The target is shikimate kinase from Candidatus Bathyarchaeota archaeon.

Target sequence: MDRRRAQRRYHVQCSIGCIGGYEALNIALYGFMGVGKTTTGKLLATRLNYEFIDMDTEIEKRMGMPISDVFRVHGEKKFRQIEAQLVEELSRRDRLVIACGGGAIADPDNAEALRGSAKMVYLTASIEEIIRRTSLDNSRPLLDVPNPTEVASSLLEKRKPVYLQYAEATVDTTGRTPDEIALTIMEELK

Starting minibinder sequence: SKEELLRLQAIAAAKHLDHVFKNGDARDIAEYSKEVLKKISMEQLEALIEVVKEFIEELEESDDDEDEEEAERFQAIYKIILIVRKERLEELNQ

Predicted complex (target, then binder):
Amino acid sequence: MDRRRAQRRYHVQCSIGCIGGYEALNIALYGFMGVGKTTTGKLLATRLNYEFIDMDTEIEKRMGMPISDVFRVHGEKKFRQIEAQLVEELSRRDRLVIACGGGAIADPDNAEALRGSAKMVYLTASIEEIIRRTSLDNSRPLLDVPNPTEVASSLLEKRKPVYLQYAEATVDTTGRTPDEIALTIMEELK
Amino acid sequence: SKEELLRLQAIAAAKHLDHVFKNGDARDIAEYSKEVLKKISMEQLEALIEVVKEFIEELEESDDDEDEEEAERFQAIYKIILIVRKERLEELNQ
């Protein structure tokens, strides 16, 4: 009963949900910081006539405070709870482009909830591009401060298996404009 | 001097973490910051605590809205530092 209703919903979404076709699923963009999820997501949403949601911005709106205050007042654990609630809510909607925090997908409950209602798009970039875009440049005279490239690489390698597990499309953003990336996403999801 | 170098390194680390807080996703902010804090010496971590406390005090004396936002970021950074410090001290006792 519940499984048949869920499968019928997924089959209808799958049948209708071709990008640029009739009725479509959501699109979830995820990846490490600096891959351009928000900029690409806005352009993609415009091209599809979808609504764009940035999960961190939405959490700020709901809490009435910046992310830094959420961490300060409520702690990281509460942020995770609010993040999970938002994921569940968004998974019940359609015609969204959702910019996800990369760590949101590292939580299997969040990843499974989004995968049921969204095309999962993993955005990647070379470590050099990530460092450049985030200004984590290791050419600074930071004696004995950890090398940002090594730290970012280590964290990305830790996350990569989960990111790849859920990816329906993987799109390399290195050296490409947000508009080119948006068009590539549309092509990959056909 | 070693003390002055240690302080300069702590200032650089504090500014780096503030930049991460301004420009990263919430989960990436926390995980990246913790990885940085795990890789520095305990001496550097203690110096960082003192520098961040000083930044908070100076920024909280200002009436500027941008300084208030910066102070709130450093307070969040301070909490993350204390979590990592506690975890590192517990590991040393094992």

None of these binders has been made or tested; all structures and outcomes are computed predictions.

How does the binder substitution p.Tyr32Leu affect binding relative to the starting design, our first parent?

Result: Negatively, the prediction says. In helix 2, Tyr32 rests against target Met33, Leu136, Val151 and Ala152. Leucine is hydrophobic but may be too small to span this patch. The mutant has no reliable modelled pose, so its own contacts are unknown.

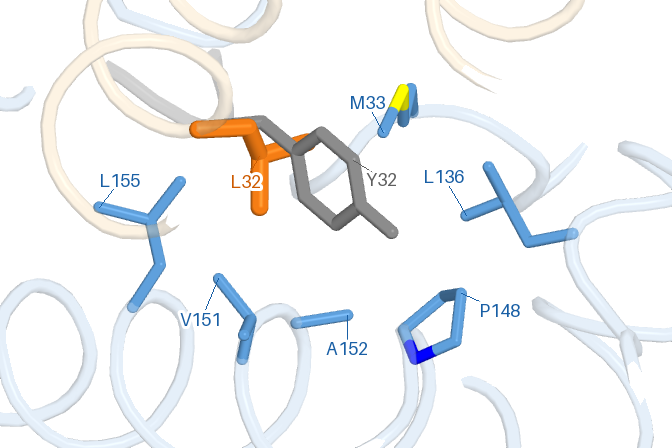
Binder p.Tyr32Leu near target Met33, Leu136 and Val151, with the old side chain gray, the new one orange and target residues blue. In every panel, a dashed line is a polar contact in that particular model; the text follows the consensus of the predictions, so the two can differ.

Does p.His16Val + p.Asp25Trp show enhanced affinity over the parent?

Result: No, predicted affinity is diminished. In helix 1, His16 touches target Leu136 and Pro148, while loop residue Asp25 forms a salt bridge with target Lys37. Valine shortens the first side chain and tryptophan replaces the charge with bulk. Either could explain why the mutant cannot be placed with confidence.

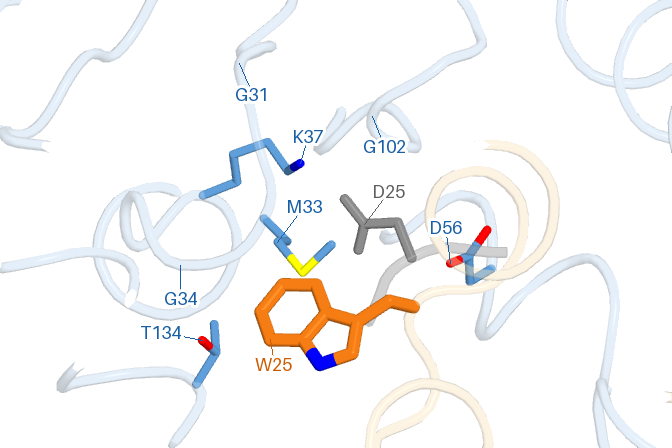
Binder p.Asp25Trp near target Met33, Lys37 and Asp56.

True or false: compared with the parent, p.His19Phe + p.Arg27Ser changes binding very little?

Result: False; predicted binding deteriorates. His19, in helix 1, hydrogen-bonds to the backbone of target Thr134, which a phenylalanine side chain cannot do. Arg27, in helix 2, pairs with target Glu83 but also lies against the like-charged target Arg80. The new pose is uncertain, and neither substitution can be blamed alone.

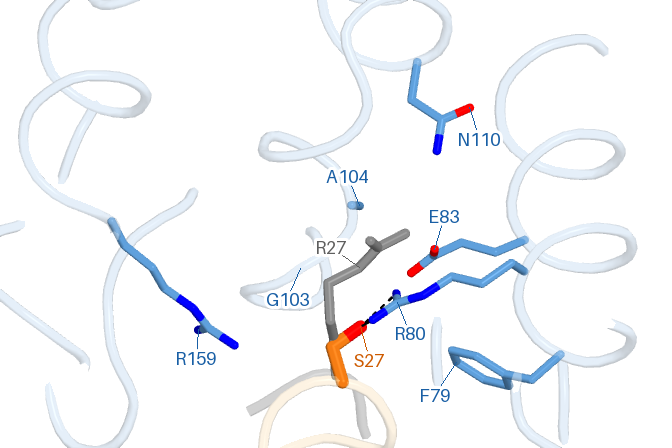
Binder p.Arg27Ser near target Arg80, Glu83 and Gly103.

Is p.Ala26Trp + p.Tyr32Met predicted to be an improvement on the parent?

Result: No, a step backward. Ala26, at the start of helix 2, fits against target Ile67 and Phe79 while its backbone hydrogen-bonds to target Asp56. Tryptophan may crowd that spot, and methionine lacks the broad ring of binder Tyr32. No dependable pose confirms either explanation.

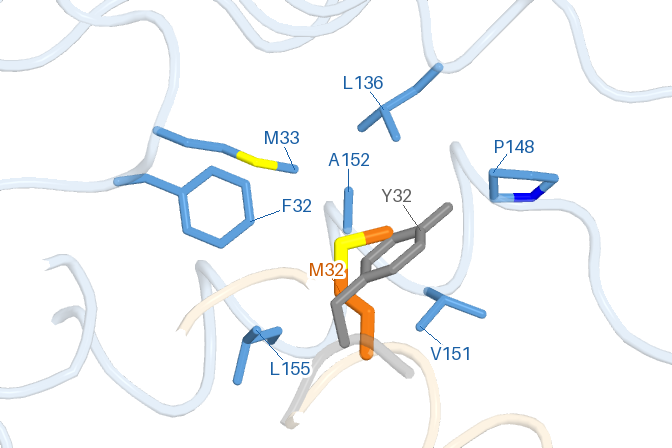
Binder p.Tyr32Met near target Met33, Leu136 and Val151.

How would you describe the impact of p.Lys39Arg + p.Ile40Asn on binding?

Result: Negative, as modelled. Lys39 ends helix 2 against target Pro146 and Val151, and Ile40 in the next loop touches the same proline. Polar asparagine seems a poor match for this nonpolar surface, though arginine may contribute and the mutant's placement is unresolved.

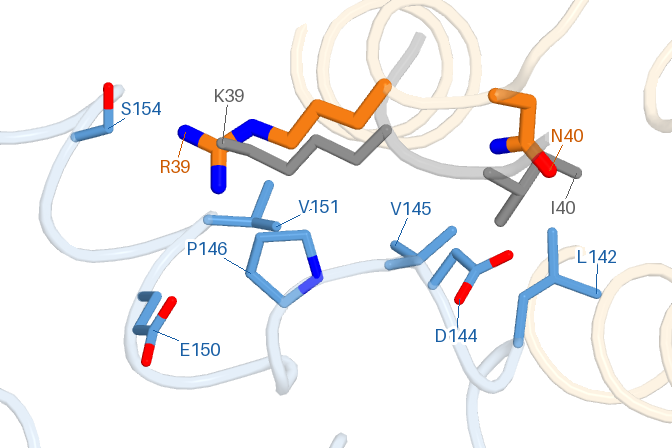
Binder p.Lys39Arg + p.Ile40Asn near target Pro146 and Val151.

Does p.Glu31Arg + p.Lys39Arg bind more tightly than the parent?

Result: No, predicted affinity is greatly diminished. Glu31, in helix 2, touches target Leu155 and forms a salt bridge with target Arg159. Reversing its charge probably turns attraction into repulsion. However, no trustworthy pose emerges, and binder Arg39 also appears in the previous unfavorable pair.

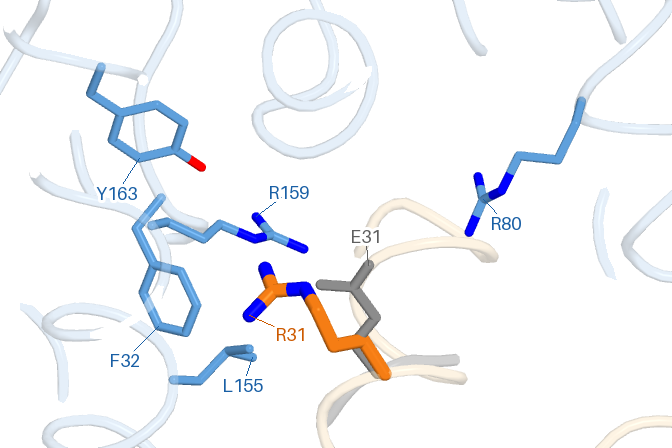
Binder p.Glu31Arg, laid onto the parent's pose, near target Arg80, Leu155 and Arg159.

True or false: p.Gln9Arg + p.Tyr32Met leaves binding much as it is in the parent?

Result: False; computed binding weakens. Gln9, in helix 1, lies against target Leu143 and hydrogen-bonds to target Asp144. Arginine could in principle pair with that aspartate, but the pose is too doubtful to tell. Every mutant so far that removes binder Tyr32 fares worse, suggesting that its ring matters.

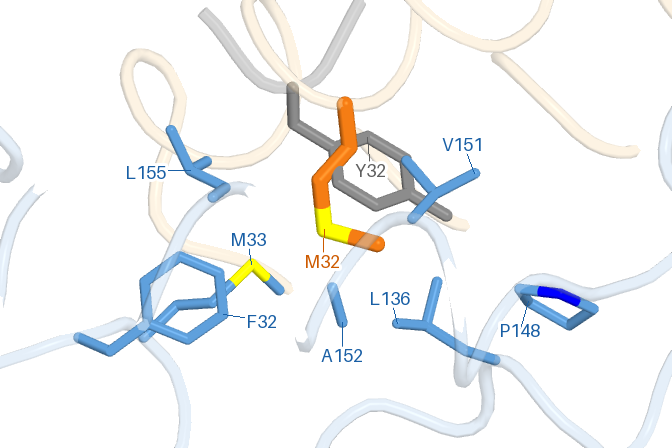
Binder p.Tyr32Met near target Met33, Leu136 and Ala152.

Is p.Ala26Thr + p.Asp28Asn expected to improve on the parent?

Result: No, it is a setback. Asp28, in helix 2, touches target Phe32, hydrogen-bonds to the backbone of target Met33 and pairs with target Arg159. Asparagine keeps the shape but loses the charge, while branched threonine may crowd the site of binder Ala26. Without a reliable pose, both remain inferences.

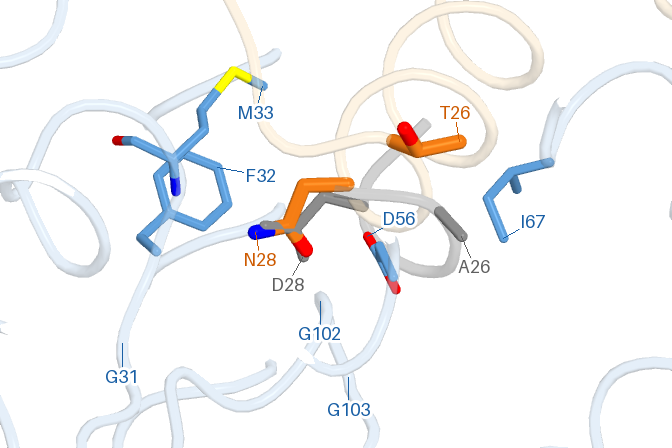
Binder p.Ala26Thr + p.Asp28Asn near target Phe32, Met33, Asp56 and Ile67.

What impact does p.Ala26Gln + p.Asp28Ser have on binding?

Result: A negative one is predicted. Again binder position 26 grows while position 28 loses the charge that pairs with target Arg159, and again the complex is poorly defined. A need for alanine, aspartate or both would fit.

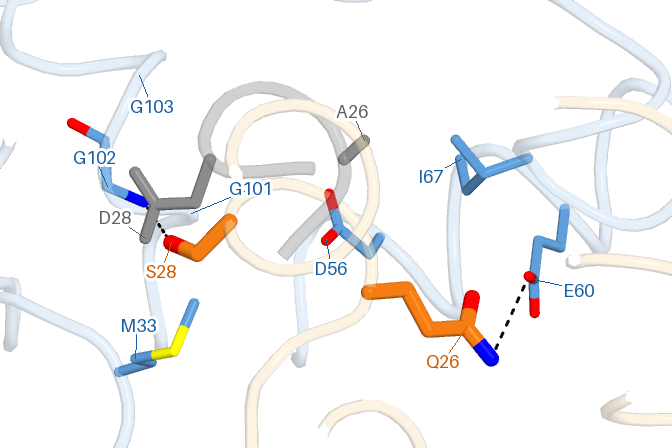
Binder p.Ala26Gln + p.Asp28Ser near target Met33, Asp56 and Ile67.

Does p.Arg27Ser + p.Lys39Met show enhanced affinity over the parent?

Result: Yes, predicted affinity is greatly enhanced, and this mutant becomes the parent. Ser27 gives up the salt bridge with target Glu83 but removes a positive charge beside target Arg80. It hydrogen-bonds to both residues and to the backbone of target Gly103 and Ala104. Met39 keeps the contacts with target Pro146 and Val151, now through an uncharged side chain. Elsewhere, binder Asp28 gains a hydrogen bond to target Gly103, and binder Gln75 loses one to target Arg72.

The small serine plausibly lets helix 2 settle more closely. Yet it fares worse when paired with p.His19Phe, so its partner matters and it cannot take sole credit.

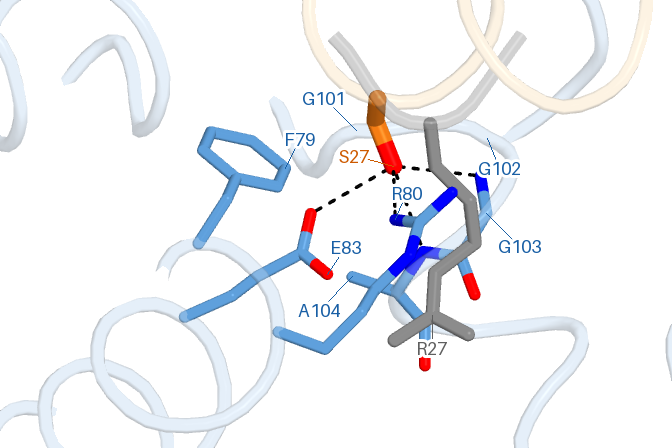
Binder p.Arg27Ser near target Arg80, Glu83, Gly103 and Ala104.

True or false: compared with this new parent, p.Asp25Tyr + p.Glu31Leu changes binding very little?

Result: False; modelled binding deteriorates. Tyr25 touches target Met33 and Thr134 but loses the salt bridge to target Lys37. Leu31 still meets target Leu155 but forfeits the parent's bridges to target Arg80 and Arg159. Nonpolar contact apparently does not make up for these charge pairs.

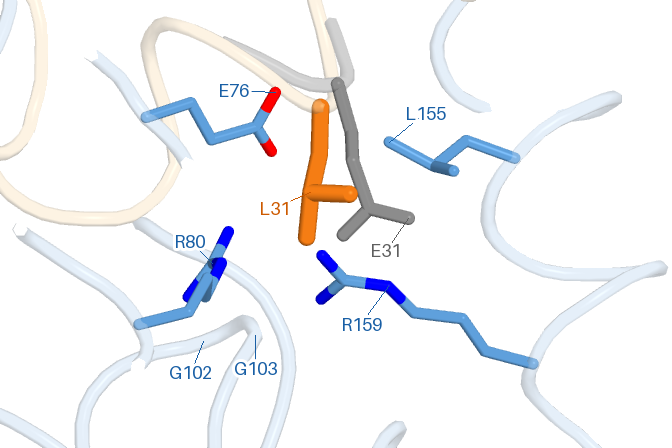
Binder p.Glu31Leu near target Arg80, Leu155 and Arg159.

Is p.Tyr32Arg predicted to be an improvement on the parent?

Result: No, a large step backward. A flexible, charged side chain replaces the ring lying on target Met33, Leu136, Val151 and Ala152, and no convincing pose remains. Lost packing and the cost of burying a charge are the likely reasons.

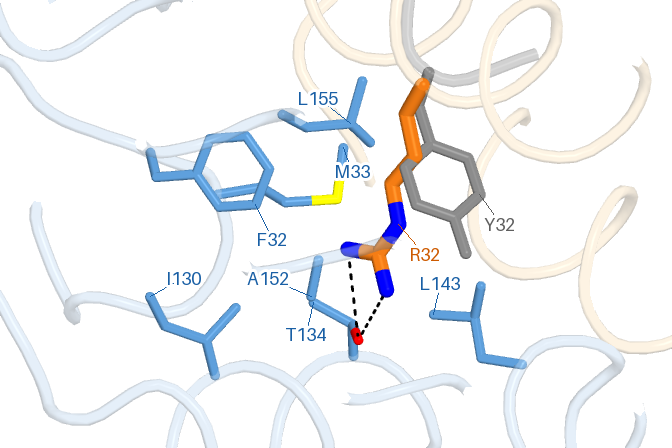
Binder p.Tyr32Arg near target Met33, Ala152 and Leu155.

How would you describe the impact of p.Glu31Asp on binding?

Result: Positive, as predicted, and the substitution is carried forward. Like glutamate, Asp31 pairs with target Arg80 and Arg159 and touches target Leu155. Its only new neighbor is the like-charged target Glu76, so the contacts do not explain the gain. The shorter side chain may simply give up less freedom on binding.

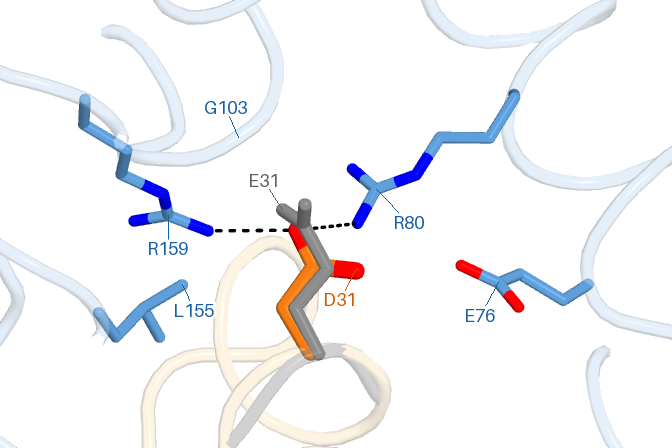
Binder p.Glu31Asp near target Glu76, Arg80 and Arg159.

Does p.Val36Phe + p.Glu72His have higher affinity than the parent?

Result: Yes, computed affinity rises, and both substitutions join the parent. In helix 2, Val36 reaches only target Val151, whereas Phe36 also covers target Val145 and Pro146. In helix 4, His72 gives up glutamate's salt bridge to target Arg72 but still touches it, and replaces a like-charge encounter with target Asp69 by a hydrogen bond. Broader packing, relieved repulsion or both could be responsible.

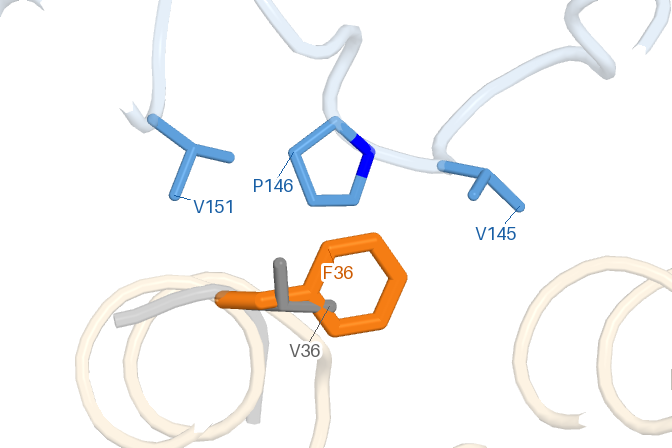
Binder p.Val36Phe near target Val145, Pro146 and Val151.

True or false: p.Asp28Lys + p.Phe36Tyr makes little difference to the parent's binding?

Result: False; predicted binding declines. Lys28 meets target Thr134, abandoning aspartate's salt bridge to target Arg159 and its hydrogen bonds to the backbone of target Met33 and Gly103. Tyr36 retains only target Val151. Both the reversed charge and the added hydroxyl may be costly.

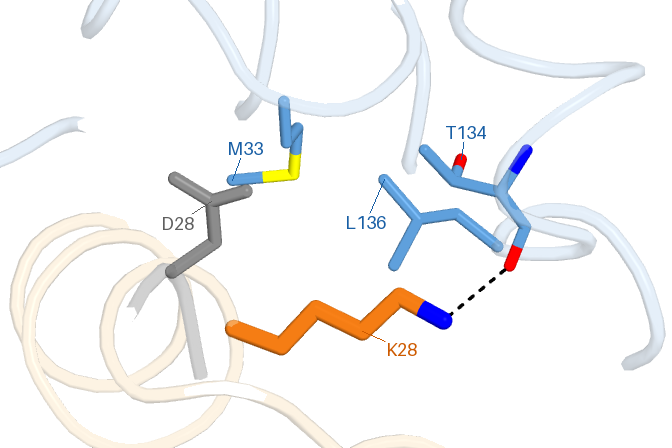
Binder p.Asp28Lys, with the parent laid onto the mutant's pose, near target Met33, Thr134 and Leu136.

Would p.Ala12Glu be expected to improve on the parent?

Result: No, the two are roughly equal, and the parent is kept. Alanine and glutamate at this helix 1 position both touch target Leu142. The added carboxylate finds no partner and presumably stays exposed to water.

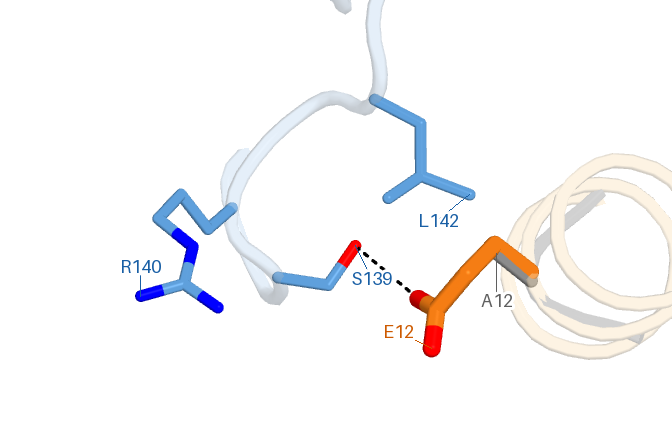
Binder p.Ala12Glu near target Ser139, Arg140 and Leu142.

What effect does p.Asp25Asn + p.Ile40Phe have on binding?

Result: A negative one, by prediction. Asn25 avoids the like charge of target Asp56, but loses contact with target Met33 and reduces the salt bridge with target Lys37 to a hydrogen bond. Phe40 reaches only target Pro146, as isoleucine does. The lost charge may matter, although binder Phe21 also slips off target Phe71.

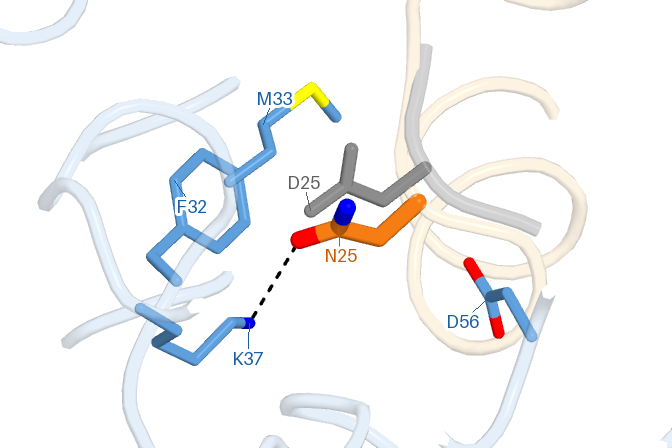
Binder p.Asp25Asn near target Met33, Lys37 and Asp56.

Does p.Ala26Glu + p.Ala76Arg show enhanced affinity over the parent?

Result: No, predicted affinity falls sharply. Glu26 keeps target Ile67 but loses target Asp56 and Phe79, and brings its charge close to target Glu60. In helix 4, Ala76 touches target Phe71 and Arg72, whereas Arg76 touches target Ser68 and Phe71. A long, charged side chain probably fits poorly at one or both sites.

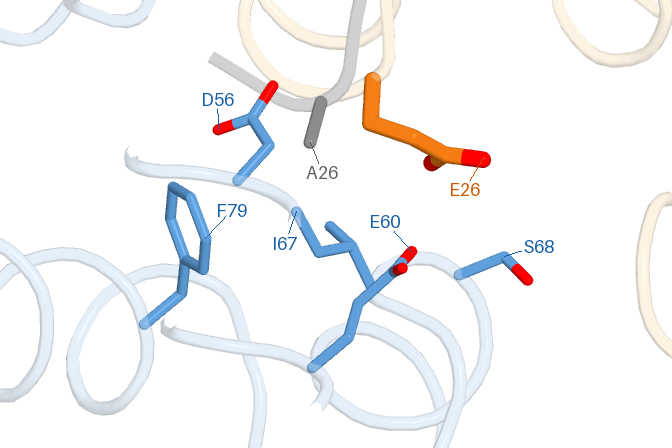
Binder p.Ala26Glu near target Asp56, Glu60, Ile67 and Phe79.

The best design overall carries p.Arg27Ser + p.Glu31Asp + p.Val36Phe + p.Lys39Met + p.Glu72His. It is predicted to bind far better than the start, with a confidently modelled interface.

Final sequence: SKEELLRLQAIAAAKHLDHVFKNGDASDIADYSKEFLKMISMEQLEALIEVVKEFIEELEESDDDEDEEEAHRFQAIYKIILIVRKERLEELNQ

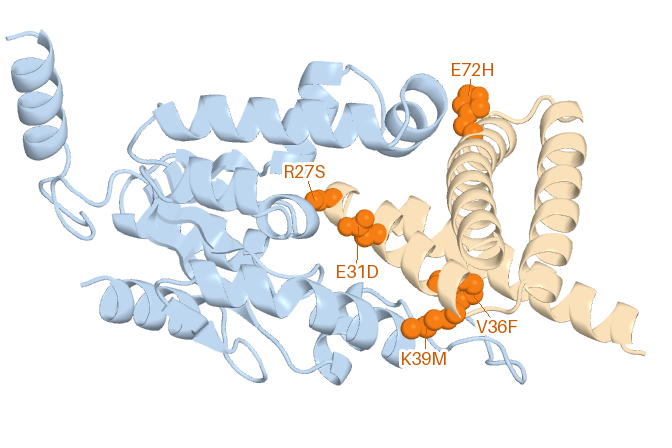
The final complex, with the target pale blue, the binder pale orange and side chains that differ from the start as orange spheres.

The predictions favor a binder whose helix 2 carries the interface, polar at one end and hydrophobic at the other. At the polar end they favor small Ala26 against target Ile67 and Phe79, and hydrogen-bonding Ser27 beside target Arg80 and Glu83. Acidic binder residues meet the target's positive charges: Asp25 pairs with Lys37, Asp28 with Arg159, and Asp31 with Arg80 and Arg159. At the hydrophobic end, binder Tyr32, Phe36 and Met39 cover the target surface around Met33, Leu136, Pro146 and Val151. On the flanks, binder His72 suits target Asp69, while position 12 accepts alanine or glutamate.

The predictions disfavor mutants that replace binder Tyr32, enlarge Ala26, or neutralize or reverse the charges at 25, 28 and 31. The preferences for Tyr32 and for aspartate over glutamate at 31 rest on single substitutions; the other preferences come from pairs and are less certain.